Researcher: The surface this binder covers is a mostly helical face, with an adjoining loop, on a DUF86 domain-containing protein from a Candidatus Lokiarchaeota archaeon. The binder is a nanobody, and both chains are numbered sequentially, without an antibody numbering scheme.

The target is: MNMNRREQYQTKLNFITDKMHNLPENPNETESSIENFFQTIQTSIEASIEVIAMLCKDFDFEEGDMYANLDQLRAINVFSPEFVKEMRQLNAMRYLIRQKFTSTDENLLAEQKIVTIKILDEFVGRIDETISERLSHIK

The starting nanobody is: QVQLVESGGGLVQAGGSLRLSCAASGFTHEIPVMAWYRQAPGKEREWVAAIILFLGSIKYADSVKGRFTISRDNAKNTVYLQMNSLKPEDTAVYYCYVIDDYPYWGQGTQVTVSA

In silico complex, binder last:
Amino acid sequence: MNMNRREQYQTKLNFITDKMHNLPENPNETESSIENFFQTIQTSIEASIEVIAMLCKDFDFEEGDMYANLDQLRAINVFSPEFVKEMRQLNAMRYLIRQKFTSTDENLLAEQKIVTIKILDEFVGRIDETISERLSHIK
Amino acid sequence: QVQLVESGGGLVQAGGSLRLSCAASGFTHEIPVMAWYRQAPGKEREWVAAIILFLGSIKYADSVKGRFTISRDNAKNTVYLQMNSLKPEDTAVYYCYVIDDYPYWGQGTQVTVSA
């Protein structure tokens, strides 16, 4: 990996981390803050999908969709089967948001925030480990 | 090879009931999201009800809350919408929306509620 590639990873991982840490405390205060909440989740998931694709390319896998890419990373033990299941479930929310799903239920918003942060924080940590342990050697 | 087969639509008098079904086949995993949307003539498609499995959540649009019930039969990969106390405003094409690896729409089933 050259310096530009590692910087590309770090930029996307920082984006995800910053978005997760800046999710609103009270997303249900206004209609616009609820919309911003879901938009933030959607863009963070999209960034993780881009990182997955970058990682597959750096392991010399053929380009696939998000689910094929996750299966390849599972097969080489970058992600556990349990974590792949969590990422697939989180990605399903992205499609639901795209179809104008909006809910003002405070319990749903709080649950979505907790689950998304948990999964994406684990994602960032696992990508950092993989780049450090496996890609500097491979290149 | 994913198929969604919707059924149960039709014509019903106000105050009546209908039960919509959406049988999903060709899926290899537990389906994380199953939802119903509807589109009335001249209006945008709108969300009605959703089961979001990994959140343990069942949610309804305010306009149907207390009248409609979404449920699923995991053994049959089928999602249902029980519609009670139907109103003319509920007249629409109802669409099943299922998300596993990819999102899929059903073909739509017409529900018409006469005054």

Modeller: Every structure and effect on binding here comes from prediction, with nothing measured in a laboratory. Each step mutates the running best, initially the starting nanobody, and is compared with it.

Researcher: What is your verdict on Y97R, I99L and D100Y together in CDR3: help, hindrance or neither?

Modeller: A large predicted hindrance. Originally, Y97 and I99 lie against the target's helix around L96, Y97 hydrogen-bonds to the backbone of target Y95, and the D100 backbone bonds to target Y67. The variant has no reliable placement, so no single mutation can be blamed.

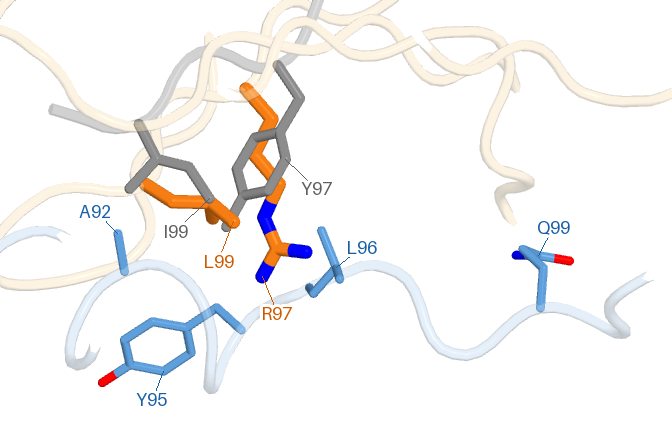
I99L and Y97R beside target A92, Y95, L96 and Q99, with old side chains gray, new ones orange and target residues blue. These views use one predicted model apiece and draw its polar contacts as dashes; the discussion ignores those that don't recur across predictions.

Researcher: Should I expect D101Y with P103V, also in CDR3, to boost binding?

Modeller: No, expect a steep decline. D101 rests on the target's Y67 and P103 on its Y95. Adding an aromatic ring while removing proline's rigidity might reshape the loop, but the variant's position is too uncertain to tell.

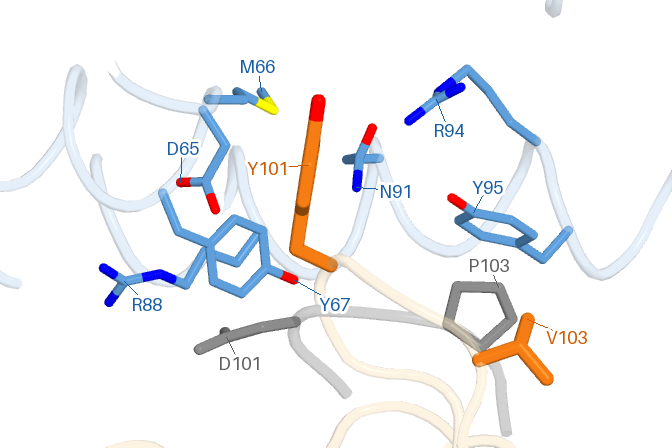
D101Y and P103V near target Y67, R88 and Y95.

Researcher: Does the variant with V33R, L55G and D100T, one in each CDR, retain less affinity than the running best?

Modeller: Yes, far less is predicted, with no dependable binding arrangement. V33 touches the target's L96, and L55 covers its E111, Q112 and V115. A charge beside leucine and a deleted side chain are both plausible costs, inseparable here from D100T.

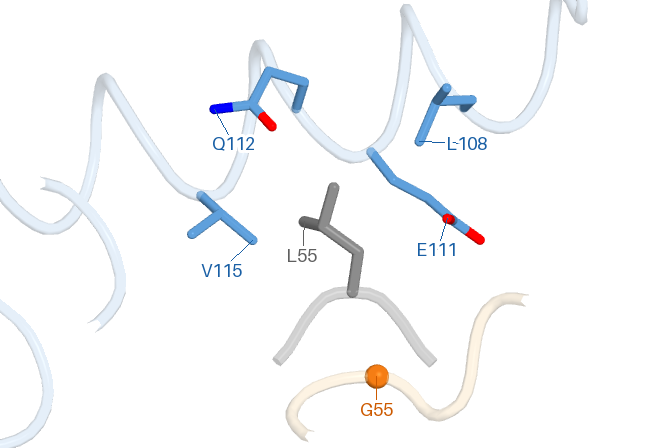
L55G, laid onto the earlier design's pose, near target L108, E111, Q112 and V115.

Researcher: Does binding survive L55I in CDR2, with I99L and D101W in CDR3, intact?

Modeller: No, predicted binding weakens greatly, and no clear complex emerges. The first two mutations alter branching against the target's V115 and L96 respectively, while tryptophan adds bulk near its Y67. Which matters is unresolved, and the starting nanobody remains the running best.

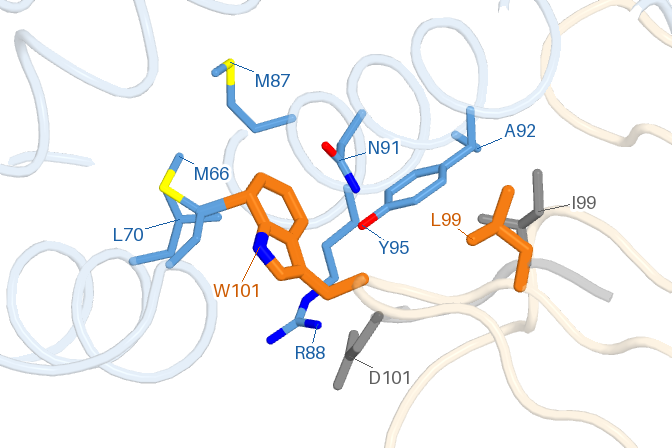
D101W and I99L near target R88, N91, A92 and Y95.

Researcher: Would I52L alone, in CDR2, bind better or worse than the running best?

Modeller: Far better, by prediction, so it carries forward. I52 touches the target's L96 and F101, whereas leucine meets its M93. Elsewhere, binder H29 trades a hydrogen bond with target R88 for one with Y67, and binder E30 pairs with target K85, while the salt bridge from binder K59 to target D105 disappears. I infer that the altered branching helps by reseating the interface.

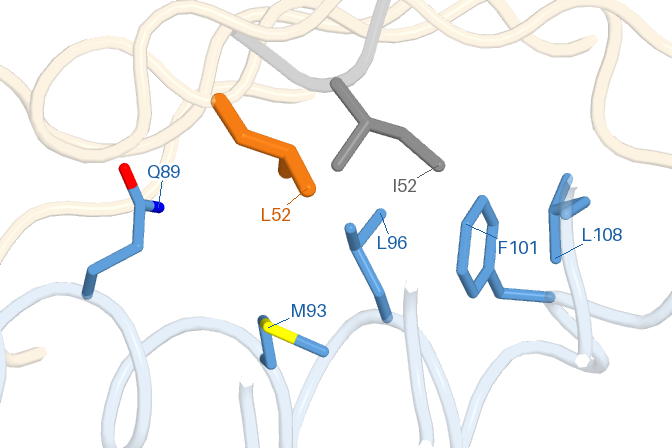
I52L among target Q89, M93, L96, F101 and L108.

Researcher: Is H29Y in CDR1 a help, a hindrance or neither?

Modeller: A major hindrance in the prediction. Histidine touches and hydrogen-bonds to the target's Y67; tyrosine keeps touching it, reaches R88 and bonds to D71. That looks favorable, but binder P32 loses its hold on target Q89 and A92. The larger ring may unsettle its neighbors in this particular design.

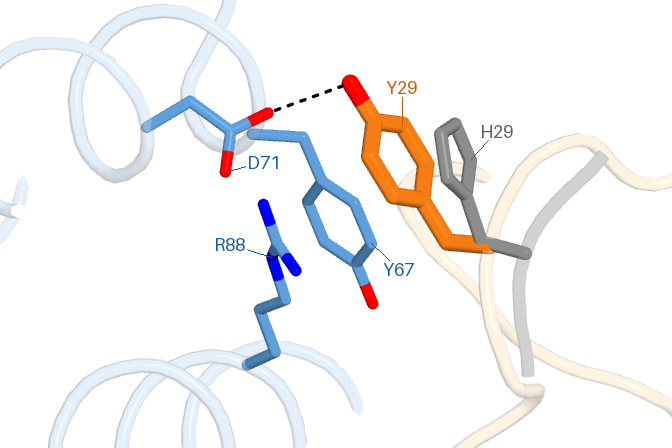
H29Y beside target Y67, D71 and R88.

Researcher: Should I expect L55G by itself to boost binding?

Modeller: No, a sharp decline is expected. In the running best, this CDR2 leucine lies against the target's Q89 and V115, with a backbone hydrogen bond to Q89. Glycine keeps no lasting contact, which suggests this patch needs a substantial side chain.

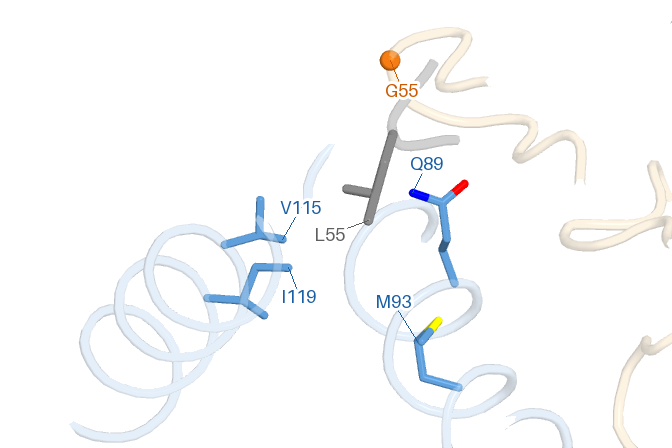
L55G near target Q89, M93, V115 and I119.

Researcher: Do E30L and P32I in CDR1, with I99Y in CDR3, leave less affinity?

Modeller: Yes, much less is predicted, and the variant cannot be placed with confidence. Leucine cannot preserve E30's salt bridge to the target's K85, while P32 and I99 both adjoin its small A92. Bulkier replacements might crowd that spot, though none is isolated.

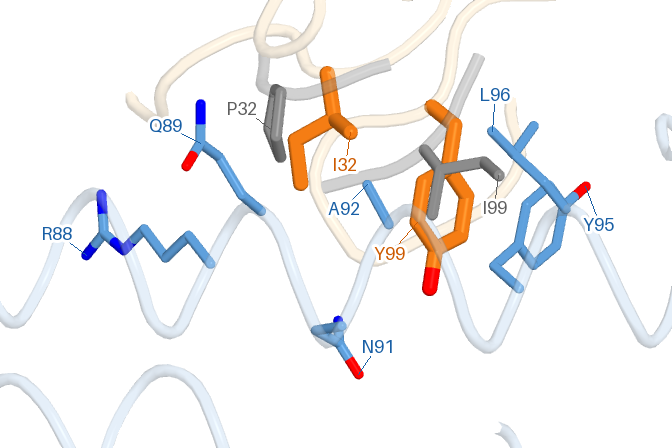
P32I and I99Y near target Q89, A92, Y95 and L96.

Researcher: Does binding survive L52H in CDR2 together with Y97P in CDR3?

Modeller: No, modelled binding falls steeply, leaving no trustworthy pose. Histidine brings polarity where L52 meets the target's M93. Proline cannot supply Y97's hydrogen bond to the backbone of target Y95, and may distort the binder's strand. Either could be responsible.

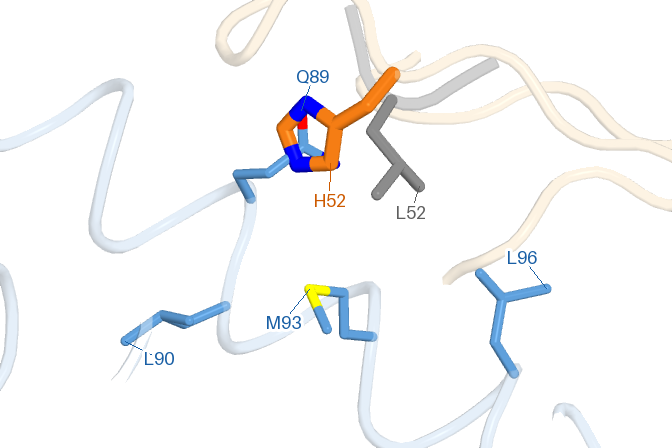
L52H, laid onto the earlier design's pose, near target Q89, M93 and L96.

Researcher: Would V33T in CDR1 bind better or worse than the running best?

Modeller: Much worse, according to the prediction. Valine touches the target's A92 and L96, while threonine keeps only L96. Binder H29 and E30 also lose target Y67 and K85. Threonine is shaped like valine, so its hydroxyl probably suits this nonpolar patch poorly.

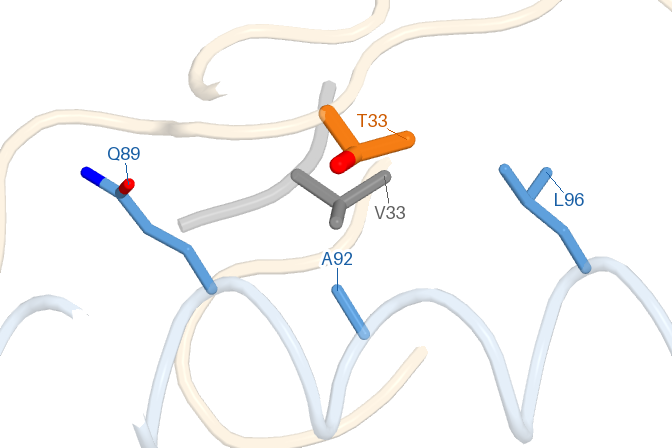
V33T beside target Q89, A92 and L96.

Researcher: And your verdict on V33L at the same position?

Modeller: A large predicted hindrance. Leucine keeps both of the target's residues, A92 and L96, so local contacts don't explain it. In the binder's framework, Y37 and D62 lose hydrogen bonds to target Q99 and S103. Being nonpolar seems insufficient here, and the I52L design stays the running best.

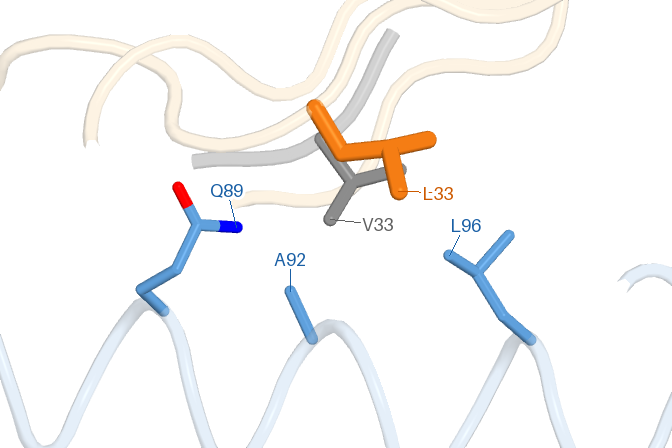
V33L beside target Q89, A92 and L96.

Researcher: Should I expect P32Q in CDR1 with L55F in CDR2 to boost binding?

Modeller: Yes, a boost is predicted, and both carry forward. Glutamine keeps proline's contact with the target's A92 but gives up Q89. Phenylalanine also leaves Q89, keeps V115 and spreads across L108, E111 and Q112, while binder K59 regains its salt bridge to target D105. A broad ring plausibly suits that helix face, but neither mutation can claim the gain alone.

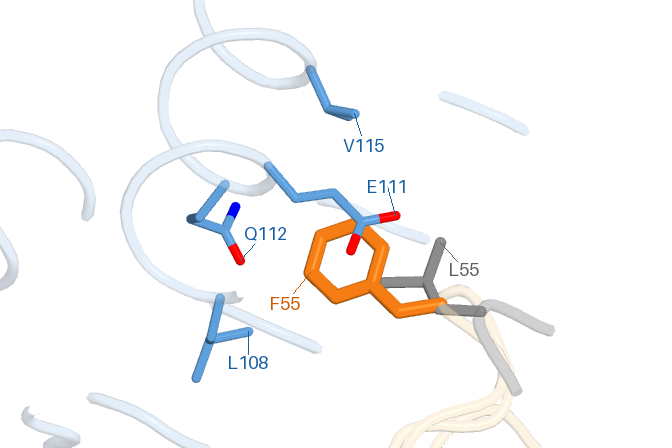
L55F, with the old binder laid onto the new pose, beside target L108, E111, Q112 and V115.

Researcher: Does the variant with H29Y, L52I and D100S, spanning the three CDRs, retain less affinity?

Modeller: No, it is predicted to hold more, and becomes the running best. Y29 touches the target's Y67 and R88, without histidine's hydrogen bond. L52 by now meets target L108, and isoleucine adds L96 and F101. D100 only grazes target A92, whereas S100 bonds through its backbone to target Y67. Earlier, tyrosine at 29 hurt and leucine at 52 helped, so context appears to matter, although this step isolates nothing.

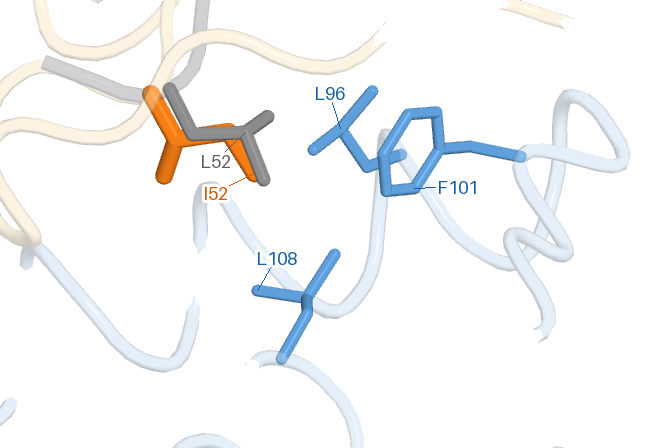
L52I among target L96, F101 and L108.

Researcher: Does binding survive F55D in CDR2 and Y97G in CDR3 intact?

Modeller: No, it weakens severely in the prediction. F55 spans the target's M93 and the patch from L108 to V115, and Y97 leans on its Q99; neither replacement stays in contact. Binder E44 also loses its salt bridge to target K100. Removing both rings, and bringing an acid near target E111, probably all contribute.

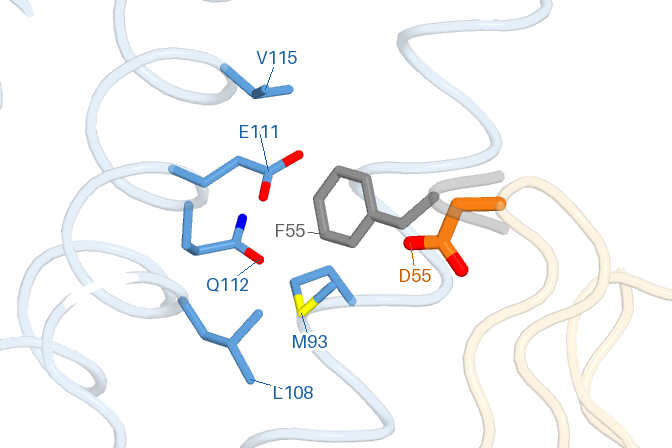
F55D near target M93, L108, E111, Q112 and V115.

Researcher: Would Y29W in CDR1 bind better or worse than the running best?

Modeller: Far worse, as modelled. Tryptophan keeps the target's R88 but exchanges its Y67 for K85, and the binder shifts. Binder Q32 leaves target A92, and binder Y37 loses its backbone partner at target Q99, bonding to the side chain instead. The double ring may be too large for tyrosine's place.

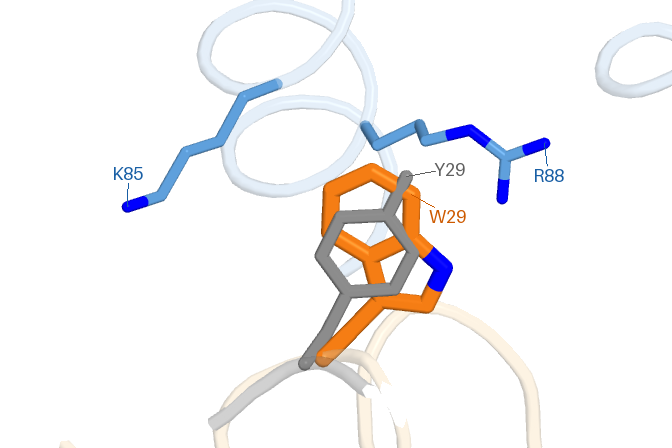
Y29W, with the old binder laid onto the new pose, beside target K85 and R88.

Researcher: Is V33I in CDR1 a help, a hindrance or neither?

Modeller: Neither, really: predicted binding is about the same, so valine stays. Valine here touches the target's L96, and isoleucine adds A92 and M93, while binder W47 and A50 lose target S103 and F101. Unlike threonine or leucine, isoleucine is both nonpolar and branched next to the backbone, which may explain the tolerance, though the surrounding design differs too.

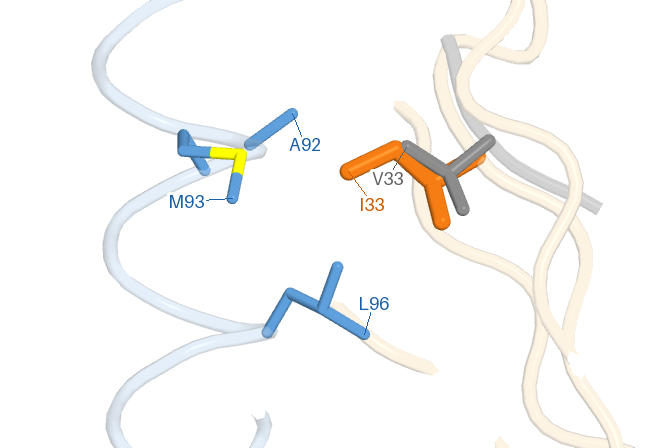
V33I beside target A92, M93 and L96.

Researcher: Should I expect I52V in CDR2, with I99N and P103F in CDR3, to boost binding?

Modeller: No, expect a large decline, with no credible placement. Valine shortens the side chain meeting the target's L96, F101 and L108. Asparagine brings polarity against its A92, Y95 and L96, and phenylalanine adds bulk beside Y95. Their separate effects are unknown.

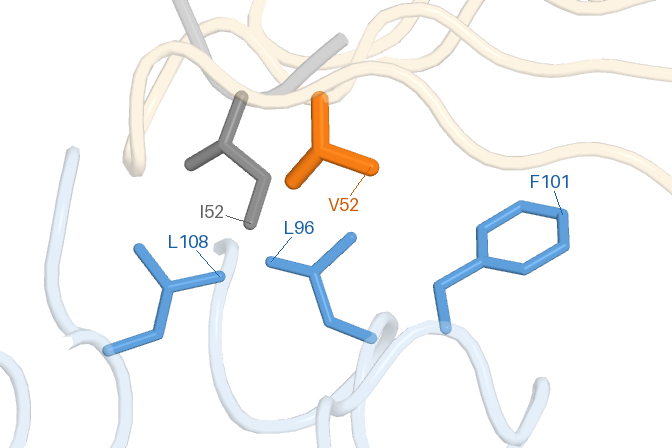
I52V near target L96, F101 and L108.

Researcher: Which design is best overall?

Modeller: The one carrying H29Y, P32Q, L55F and D100S, with position 52 back to isoleucine. It is predicted to bind far better than the start, through a confidently modelled interface.

Its sequence is: QVQLVESGGGLVQAGGSLRLSCAASGFTYEIQVMAWYRQAPGKEREWVAAIILFFGSIKYADSVKGRFTISRDNAKNTVYLQMNSLKPEDTAVYYCYVISDYPYWGQGTQVTVSA

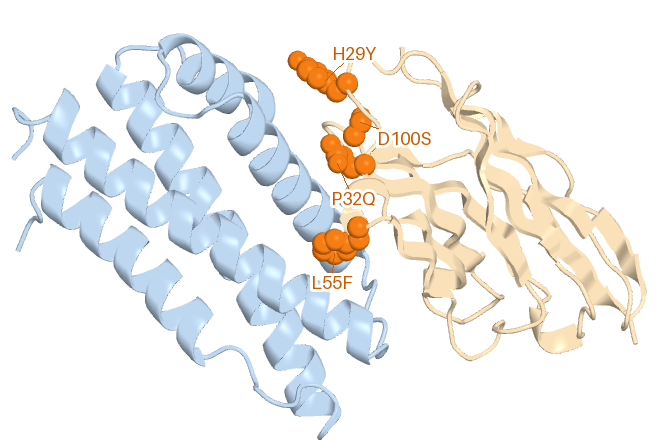
The whole final complex, with the target pale blue, the binder pale orange and side chains that differ from the start as orange spheres.

Researcher: So what does this target want from a binder?

Modeller: The predictions favor nonpolar cover over the target's A92, L96 and F101: valine or isoleucine at binder position 33, isoleucine at 99, and isoleucine or leucine at 52, depending on context. They favor a large hydrophobic side chain at 55, with phenylalanine spanning target M93, L108 and V115. At 29, histidine or tyrosine can meet target Y67, again depending on the neighbors.

Around that core, the best design keeps binder Y37, Y97 and W105 on target Q99, and W47 on target F101. Its salt bridges join binder E44 to target K100 and binder K59 to target D105.

The predictions disfavor glycine at 55, threonine or leucine at 33, and tryptophan at 29. Every combination that changes Y97, I99, D101 or P103 also fares poorly, so that part of CDR3 looks best preserved, although none of those positions is tested alone.